# Side-chain substitutions in a minibinder against a DUF6265 protein

Target, a DUF6265 domain-containing protein from Bacteroidota: MKKTTTIVAVVGILMLCSWTGYFNNDIKKAGWLIGTWENKTQRGSLFETWIPLNENEFSGKSYMVKDKDTMVFETIRLLQEKEQLFYIPVVKNQNEGQPVRFALKSISENSLVFENPVHDFPQLISYTRITSDSLLAEISGTRNGQPRSQRFPMKKVK

Starting binder, 83 residues: DKKERIKMLRFMFDMQAGAMEDMIEELKEEANEDNLHLVEEAEDVLEKFEKDFEENVENGKFTINSFYDYAWAFEDIVDEFYK

The predicted pose of the binder on its target:
């Protein structure tokens, strides 16, 4: 029985290169973000809701609820453009200029990090999955020459 | 305008003050003789934050920068507590 080891090795190398080097599907790796997350305090809750719009885009909404009132702060696009994943917050009351775009800096099973190093603040936005139903959202960067961050621990409610 | 800005600032104030209160409760549960003064400093920051907000939100002297200044002053104390 002839062994075609050379052909198998070549095919294996090509599949590895294609899979690891040229195929990028980073938005699917962010699927754990889908749902509604809550940071609850004694005075009210911060919510962030993520829904899939299509195979290349998730929509996020950041809003606060206090008593019977709701305040929507921003909407967010998580957008796969070609080989790059972008985090694009859209502030409701800004009528001019381009949206601020944060490019994916790193990704793992439990982590998403986005960067815009020329933004005033923040320059980094991250989401870290702590458990299946808890995450830490964080914004960070330099402001007035000082390293600053703000953390939002959140629990999944839906 | 002015009405919508004040409403947004009040929502942000309430969320931040609530988070500060929750953290102070946690710090009190974990405090010892070496860091109890940091719990008192955190309480002082919250008190100043509340006073400044109530006095200055409607007259426009309380700004988004004011909010961040209190938030980061509080975070600096918490970071010191867990150092």
């Amino acid at each position: 029985m002839k062994k075609t080891t050379t052909i198998v090795a070549v095919v294996g190398i090509l599949m590895l290169c294609s899979w690891t080097g040229y195929f990028n599907n980073d938005i699917k790796k962010a699927g754990w973000l889908i749902g509604t997350w809550e940071n609850k305090t004694q005075r009210g809750s911060l919510f962030e809701t993520w829904i899939p719009l299509n195979e290349n885009e998730f929509s996020g909404k950041s809003y606060m609820v206090k008593d019977k009132d709701t305040m929507v702060f921003e909407t967010i696009r998580l957008l796969q453009e070609k080989e790059q994943l972008f985090y694009i917050p859209v502030v409701k009351n800004q009528n001019e200029g381009q949206p601020v775009r944060f490019a994916l800096k790193s990704i793992s099973e439990n982590s998403l990090v986005f960067e815009n190093p020329v933004h005033d603040f923040p320059q980094l936005i991250s989401y870290t999955r702590i458990t299946s139903d808890s995450l830490l959202a964080e914004i960070s960067g330099t402001r007035n020459g000082q390293p600053r961050s703000q953390r939002f621990p959140m629990k999944k409610v839906k | 305008d002015k009405k919508e800005r004040i409403k947004m600032l009040r929502f942000m104030f309430d969320m931040q003050a609530g988070a500060m209160e929750d953290m102070i409760e946690e710090l009190k549960e974990e405090a010892n003789e070496d860091n109890l003064h940091l719990v008192e400093e955190a309480e002082d920051v919250l008190e100043k934050f509340e006073k400044d907000f109530e006095e200055n939100v409607e007259n426009g002297k309380f700004t988004i920068n004011s909010f961040y200044d209190y938030a980061w002053a509080f975070e600096d104390i918490v970071d010191e507590f867990y150092k």

The site lies mostly on β-strands. Binder helix 1 covers a hydrophobic patch of target Leu46, Met64, Met71 and Phe73, bordered by Gln42, Arg43, Lys66 and Asp69. Helix 3 meets target Phe121, Arg143 and Arg148.

All structures and binding outcomes here are computed, and none has been checked by experiment. Each candidate is built from the best design so far and compared with it.

## p.Ala17Asp/p.Ala19Tyr

What happens when two helix 1 alanines become an acid and an aromatic residue?

Result: Predicted binding is greatly reduced. Originally, Ala17 rests against target Arg43 and Ala19 grazes target Thr41. The candidate cannot be placed reliably on the target, and neither substitution can be singled out.

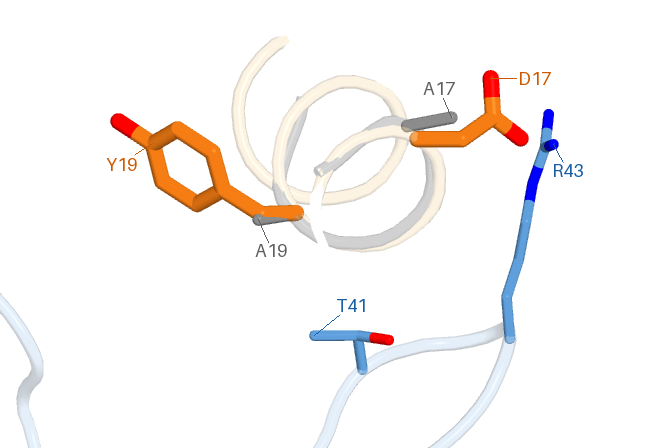
Substitutions p.Ala17Asp/p.Ala19Tyr overlaid on the earlier pose near target Thr41 and Arg43, with old side chains gray, new ones orange and target residues blue. Throughout, dashed lines are the polar contacts of just the one model drawn; the text counts only contacts that most of the models share.

## p.Ala19Gln

How does a longer, polar side chain fare at position 19?

Result: Predicted affinity is higher, and Gln19 is kept. Where alanine hardly reaches the target, glutamine contacts its Ile7, Val8 and Thr41, and hydrogen-bonds to Asn39 and the Val8 backbone. Reach combined with an amide tip probably explains the gain.

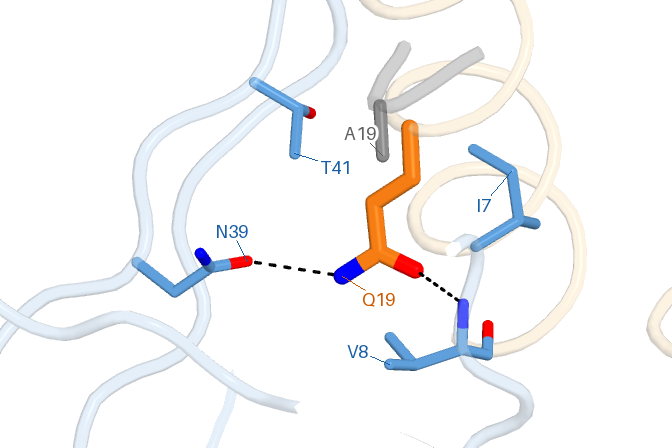
Substitution p.Ala19Gln with target Ile7, Val8, Asn39 and Thr41.

## p.Phe11Thr/p.Glu30Val

What follows when helix 1 trades a ring for threonine and an acid for valine?

Result: This candidate comes out behind in the prediction. Thr11 retains target Met64, Met71 and Phe73 but loses Lys66 and Asp69, and the binder shifts. Position 30 makes no lasting contact either way, so the missing ring is the likelier, though unproven, cause.

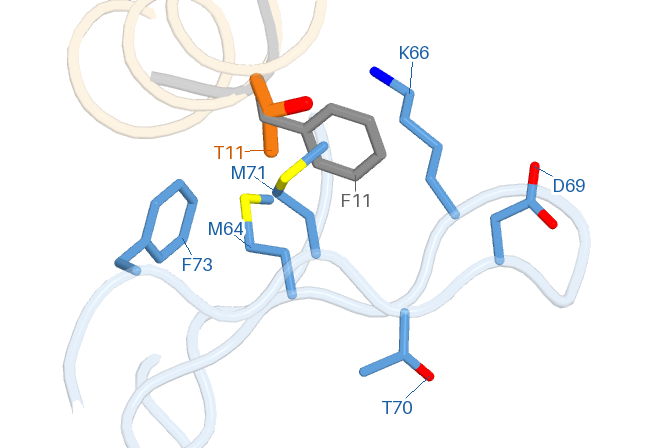
Substitution p.Phe11Thr with target Met64, Lys66, Asp69, Met71 and Phe73.

## p.Met15Gly/p.Trp72Tyr

What is the effect of smaller residues in both helices 1 and 3?

Result: Predicted binding is reduced. Glycine gives up most of methionine's packing against target Leu46 and Met64, and the binder moves, while Tyr72 keeps tryptophan's partners, target Phe121, Arg143 and Arg148. This suggests a gap at position 15, although either substitution could contribute.

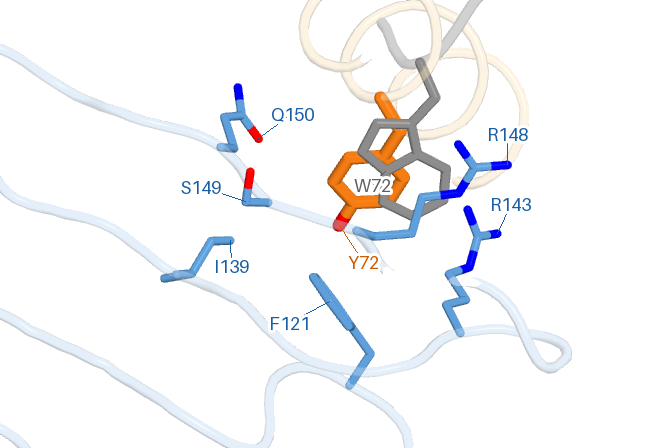
Substitution p.Trp72Tyr with target Phe121, Arg143 and Arg148.

## p.Met15Ser

How does serine alone compare with methionine in helix 1?

Result: Predicted affinity is lower. Serine touches target Met64 but not Leu46, and in the shifted pose binder Gln19 loses its hydrogen bond to target Asn39. A short, polar side chain seems poorly matched to this hydrophobic patch.

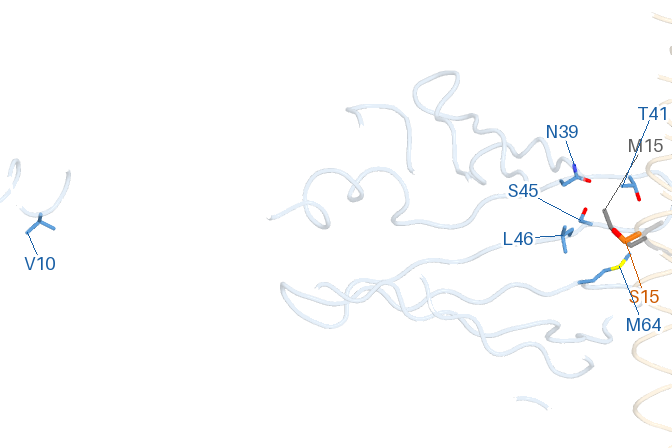
Substitution p.Met15Ser with target Asn39, Leu46 and Met64.

## p.Asp22Leu

Does a hydrophobic residue further along helix 1 make a difference?

Result: Predicted binding is essentially unchanged, so Asp22 stays. The binder shifts, exchanging a hydrogen bond to target Gln42 for leucine packing against target Thr41. The gain and loss may cancel.

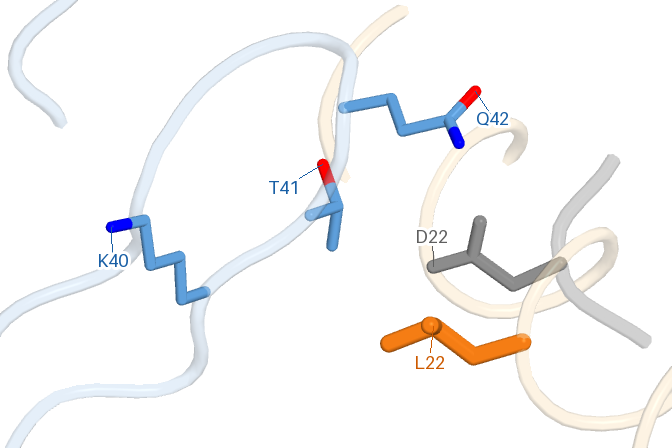
Substitution p.Asp22Leu with target Lys40, Thr41 and Gln42.

## p.Ala17Gly/p.Glu26Val

What comes of placing glycine and valine in helix 1?

Result: The prediction is about level, and neither is kept. Gly17 only brushes target Arg43, and position 26 has no persistent partner before or after. Alanine's small contact with that arginine appears dispensable.

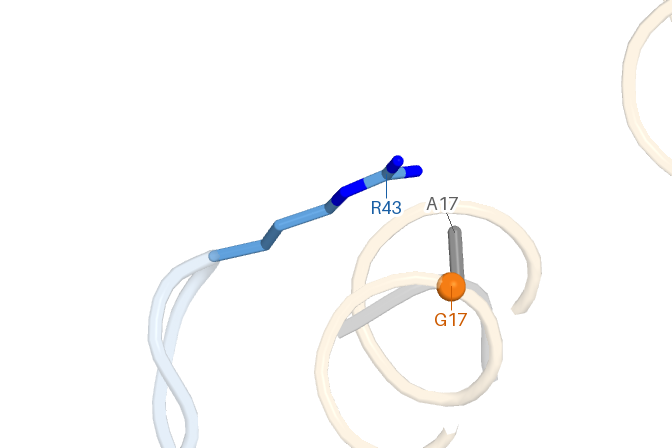
Substitution p.Ala17Gly with target Arg43.

## p.Met12Leu

How does a branched hydrophobic side chain fare at position 12 of helix 1?

Result: Predicted affinity is lower. Both residues lie against target Phe73, so the contacts do not explain the loss. Flexible methionine may simply fit the ring more closely.

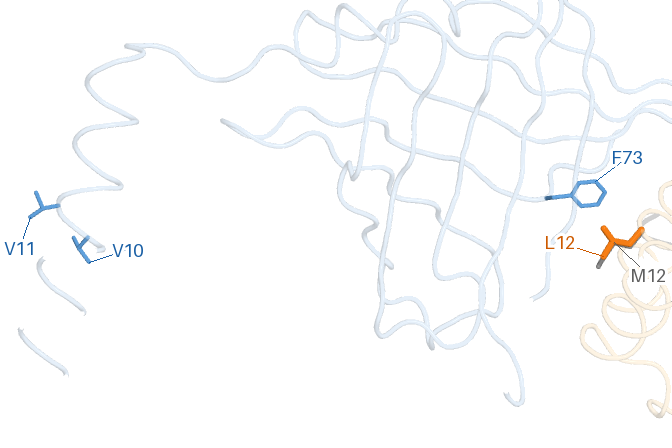
Substitution p.Met12Leu with target Val10, Val11 and Phe73.

## p.Ala17Lys

What does a long, positive side chain do at position 17?

Result: The candidate falls behind in the prediction. Lysine loses alanine's contact with target Arg43 and finds no replacement as the binder shifts. Since glycine is tolerated here, crowding or repulsion from the arginine is more plausible than lost packing alone.

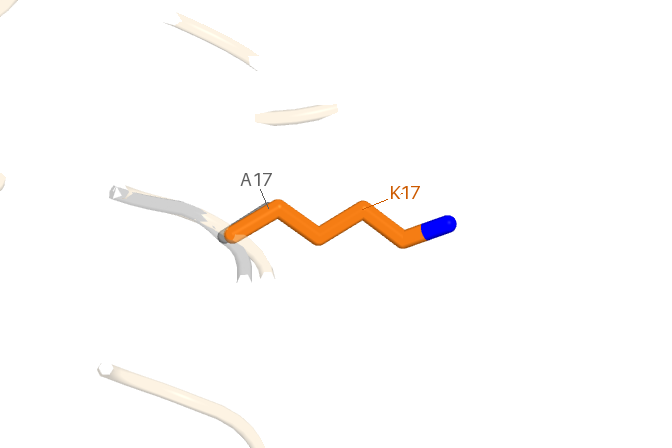
Substitution p.Ala17Lys, with the old binder overlaid on the new pose.

## p.Met15Leu

How does leucine compare with methionine at position 15?

Result: Predicted binding is improved, and Leu15 is carried forward. Both residues contact target Leu46 and Met64, so new partners do not explain the gain. Leucine may supply the hydrophobic bulk that glycine and serine lack, with less flexibility to lose than methionine.

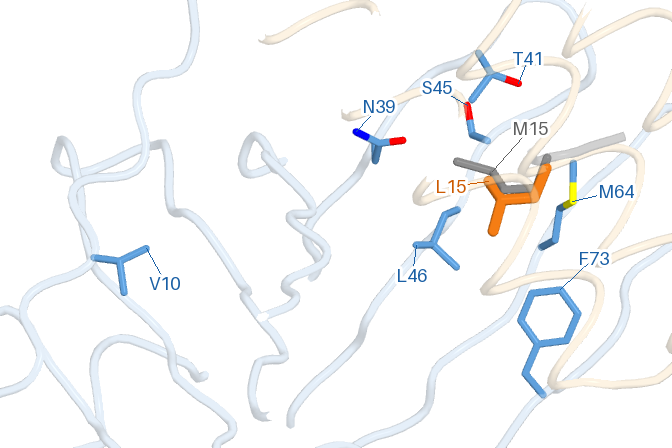
Substitution p.Met15Leu with target Leu46, Met64 and Phe73.

## p.Tyr68Glu/p.Asp79Lys

What happens when helix 3 gains an acid at one position and reverses charge at another?

Result: The pair comes out ahead in the prediction, and both are kept. Position 68 exchanges packing against target Phe121 for a salt bridge with target Arg143. Position 79, previously unengaged, hydrogen-bonds to the target's Pro147 backbone, despite the like charge of its Arg148 nearby. Binder Glu75 also engages target Arg148 and Ser149. Acids plausibly suit this arginine-rich surface, but the credit cannot be divided.

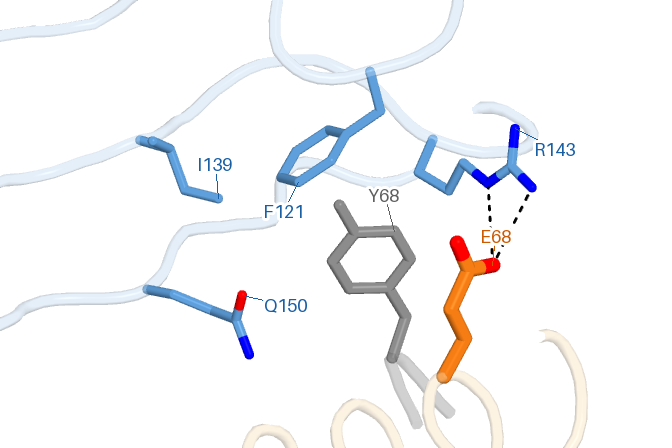
Substitution p.Tyr68Glu with target Phe121, Ile139, Arg143 and Gln150.

## p.Asn59Asp

Does adding a negative charge to a binder loop matter?

Result: Predicted affinity stays about the same, and the substitution is set aside. Neither residue has a lasting target contact, which fits the outcome.

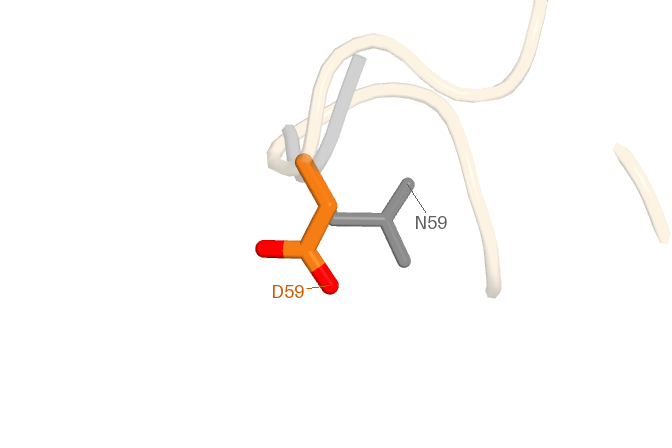
Substitution p.Asn59Asp, with no target residue close enough to draw.

## p.Glu21Gln

What if a helix 1 glutamate becomes its neutral amide?

Result: Predicted binding is effectively unchanged, so Glu21 remains. Hydrogen bonds to target Gln42 and Arg43 replace the salt bridge to Arg43, apparently compensating for the lost charge.

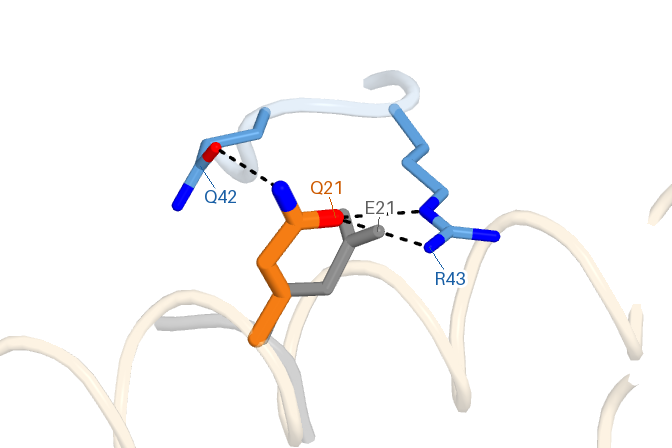
Substitution p.Glu21Gln with target Gln42 and Arg43.

## p.Phe11Tyr

What does a hydroxyl on the ring at position 11 do?

Result: The designs roughly tie in the prediction, and Phe11 stays. Tyrosine still covers target Met64, Lys66, Met71 and Phe73, loses Thr70, and hydrogen-bonds to Asp69. The shared ring seems to be what counts.

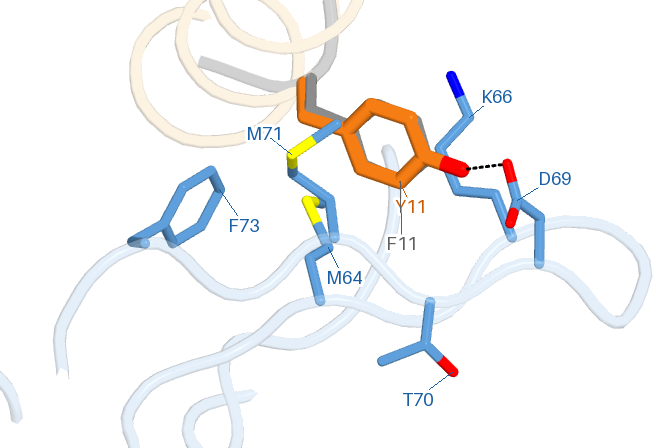
Substitution p.Phe11Tyr with target Met64, Lys66, Asp69, Met71 and Phe73.

## p.Asp22Asn/p.Asn59Asp

What follows from moving a negative charge from helix 1 to the loop?

Result: Predicted affinity is higher, and both substitutions are kept. Position 22 switches its hydrogen bond from target Gln42 to the backbone of target Lys40, while binder Leu15 and Gln19 gain contacts with target Phe73 and Phe152, respectively. Asp59 still has no partner and makes little difference alone, so Asn22 probably drives the gain. Its amide can donate a hydrogen bond, which a carboxylate cannot.

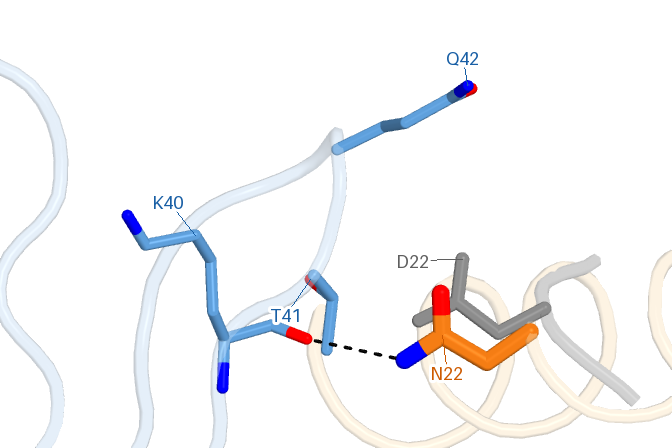
Substitution p.Asp22Asn with target Lys40, Thr41 and Gln42.

## p.Glu68Leu

How does leucine fare in place of this helix 3 acid?

Result: Predicted binding is reduced. Glutamate lies along target Arg143 and forms a salt bridge with it, whereas leucine makes only glancing contact. This supports a role for negative charge here.

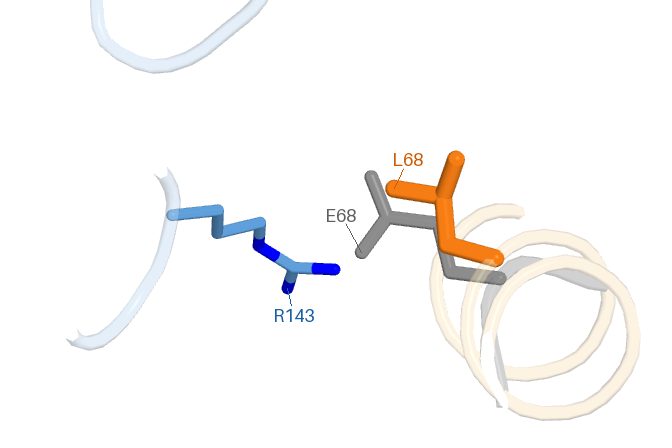
Substitution p.Glu68Leu with target Arg143.

## p.Asp76Trp

What if a large aromatic residue replaces a helix 3 aspartate?

Result: The candidate comes out behind in the prediction. The salt bridge to target Arg148 disappears, Trp76 finds no stable partner, and binder Trp72 loses target Phe121 and Gln150. Bulk appears to be a poor replacement for charge pairing.

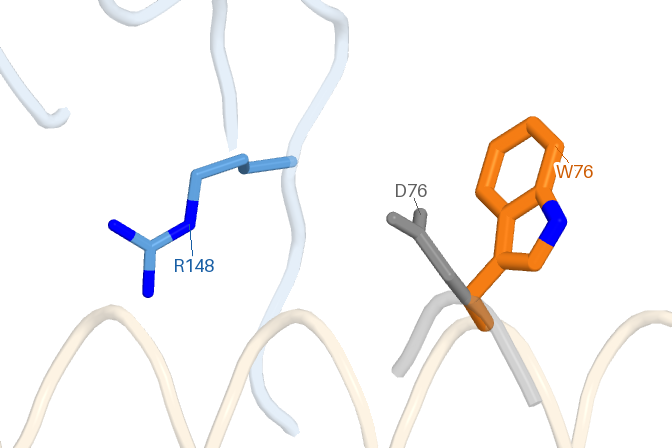
Substitution p.Asp76Trp with target Arg148.

## p.Asp14Leu/p.Leu15Tyr

How do leucine and tyrosine fare side by side in helix 1?

Result: Predicted affinity is lower. Leu14 touches target Arg43, Met64 and Lys66 but cannot keep aspartate's salt bridge to Lys66. Tyr15 retains target Leu46 and Met64, adds Thr41, Phe152 and a hydrogen bond to Asn39, and loses Phe73. Lost charge, excess bulk or both may outweigh the new contacts.

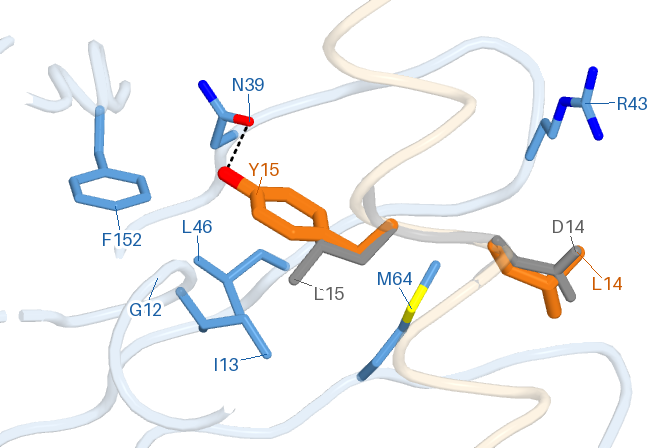
Substitutions p.Asp14Leu/p.Leu15Tyr near target Asn39, Arg43, Leu46, Met64 and Phe152, with the old binder overlaid on the new pose.

## The final design and what the target favors

The best design overall is: DKKERIKMLRFMFDLQAGQMENMIEELKEEANEDNLHLVEEAEDVLEKFEKDFEENVEDGKFTINSFEDYAWAFEDIVKEFYK

It carries p.Met15Leu/p.Ala19Gln/p.Asp22Asn/p.Asn59Asp/p.Tyr68Glu/p.Asp79Lys. Its predicted binding is greatly improved over the start, and its interface is modelled with confidence.

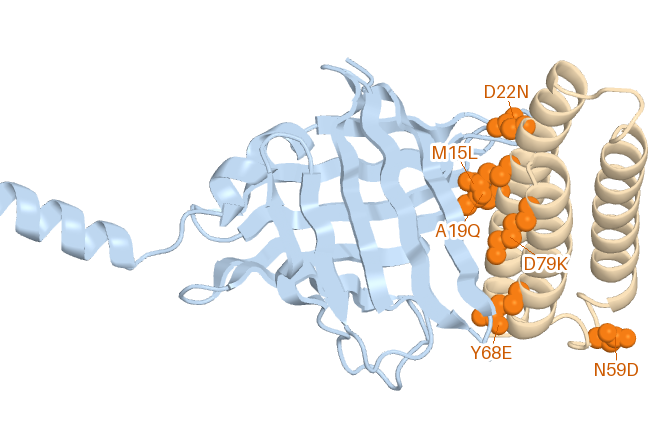
The final complex, with the target pale blue, the binder pale orange and side chains that differ from the start as orange spheres.

On binder helix 1, the predictions favor an aromatic ring at 11, methionine at 12 and leucine at 15 to cover the target's hydrophobic strands. Beside these, they favor a small residue at 17 and amides at 19 and 22, which hydrogen-bond to target Asn39 and the Lys40 backbone. Binder Asp14 pairs with target Lys66, and position 21 accepts glutamate or glutamine.

On helix 3, they favor acids at 68 and 76 facing target Arg143 and Arg148, alongside packing by binder Trp72 and polar contacts from binder Glu75 and Lys79. They argue against a small polar residue at 15, leucine at 12, lysine at 17 and hydrophobic replacements for the acids at 68 and 76. Losing the ring at 11 or the charge at 14 also looks unfavorable, although that evidence comes only from paired substitutions.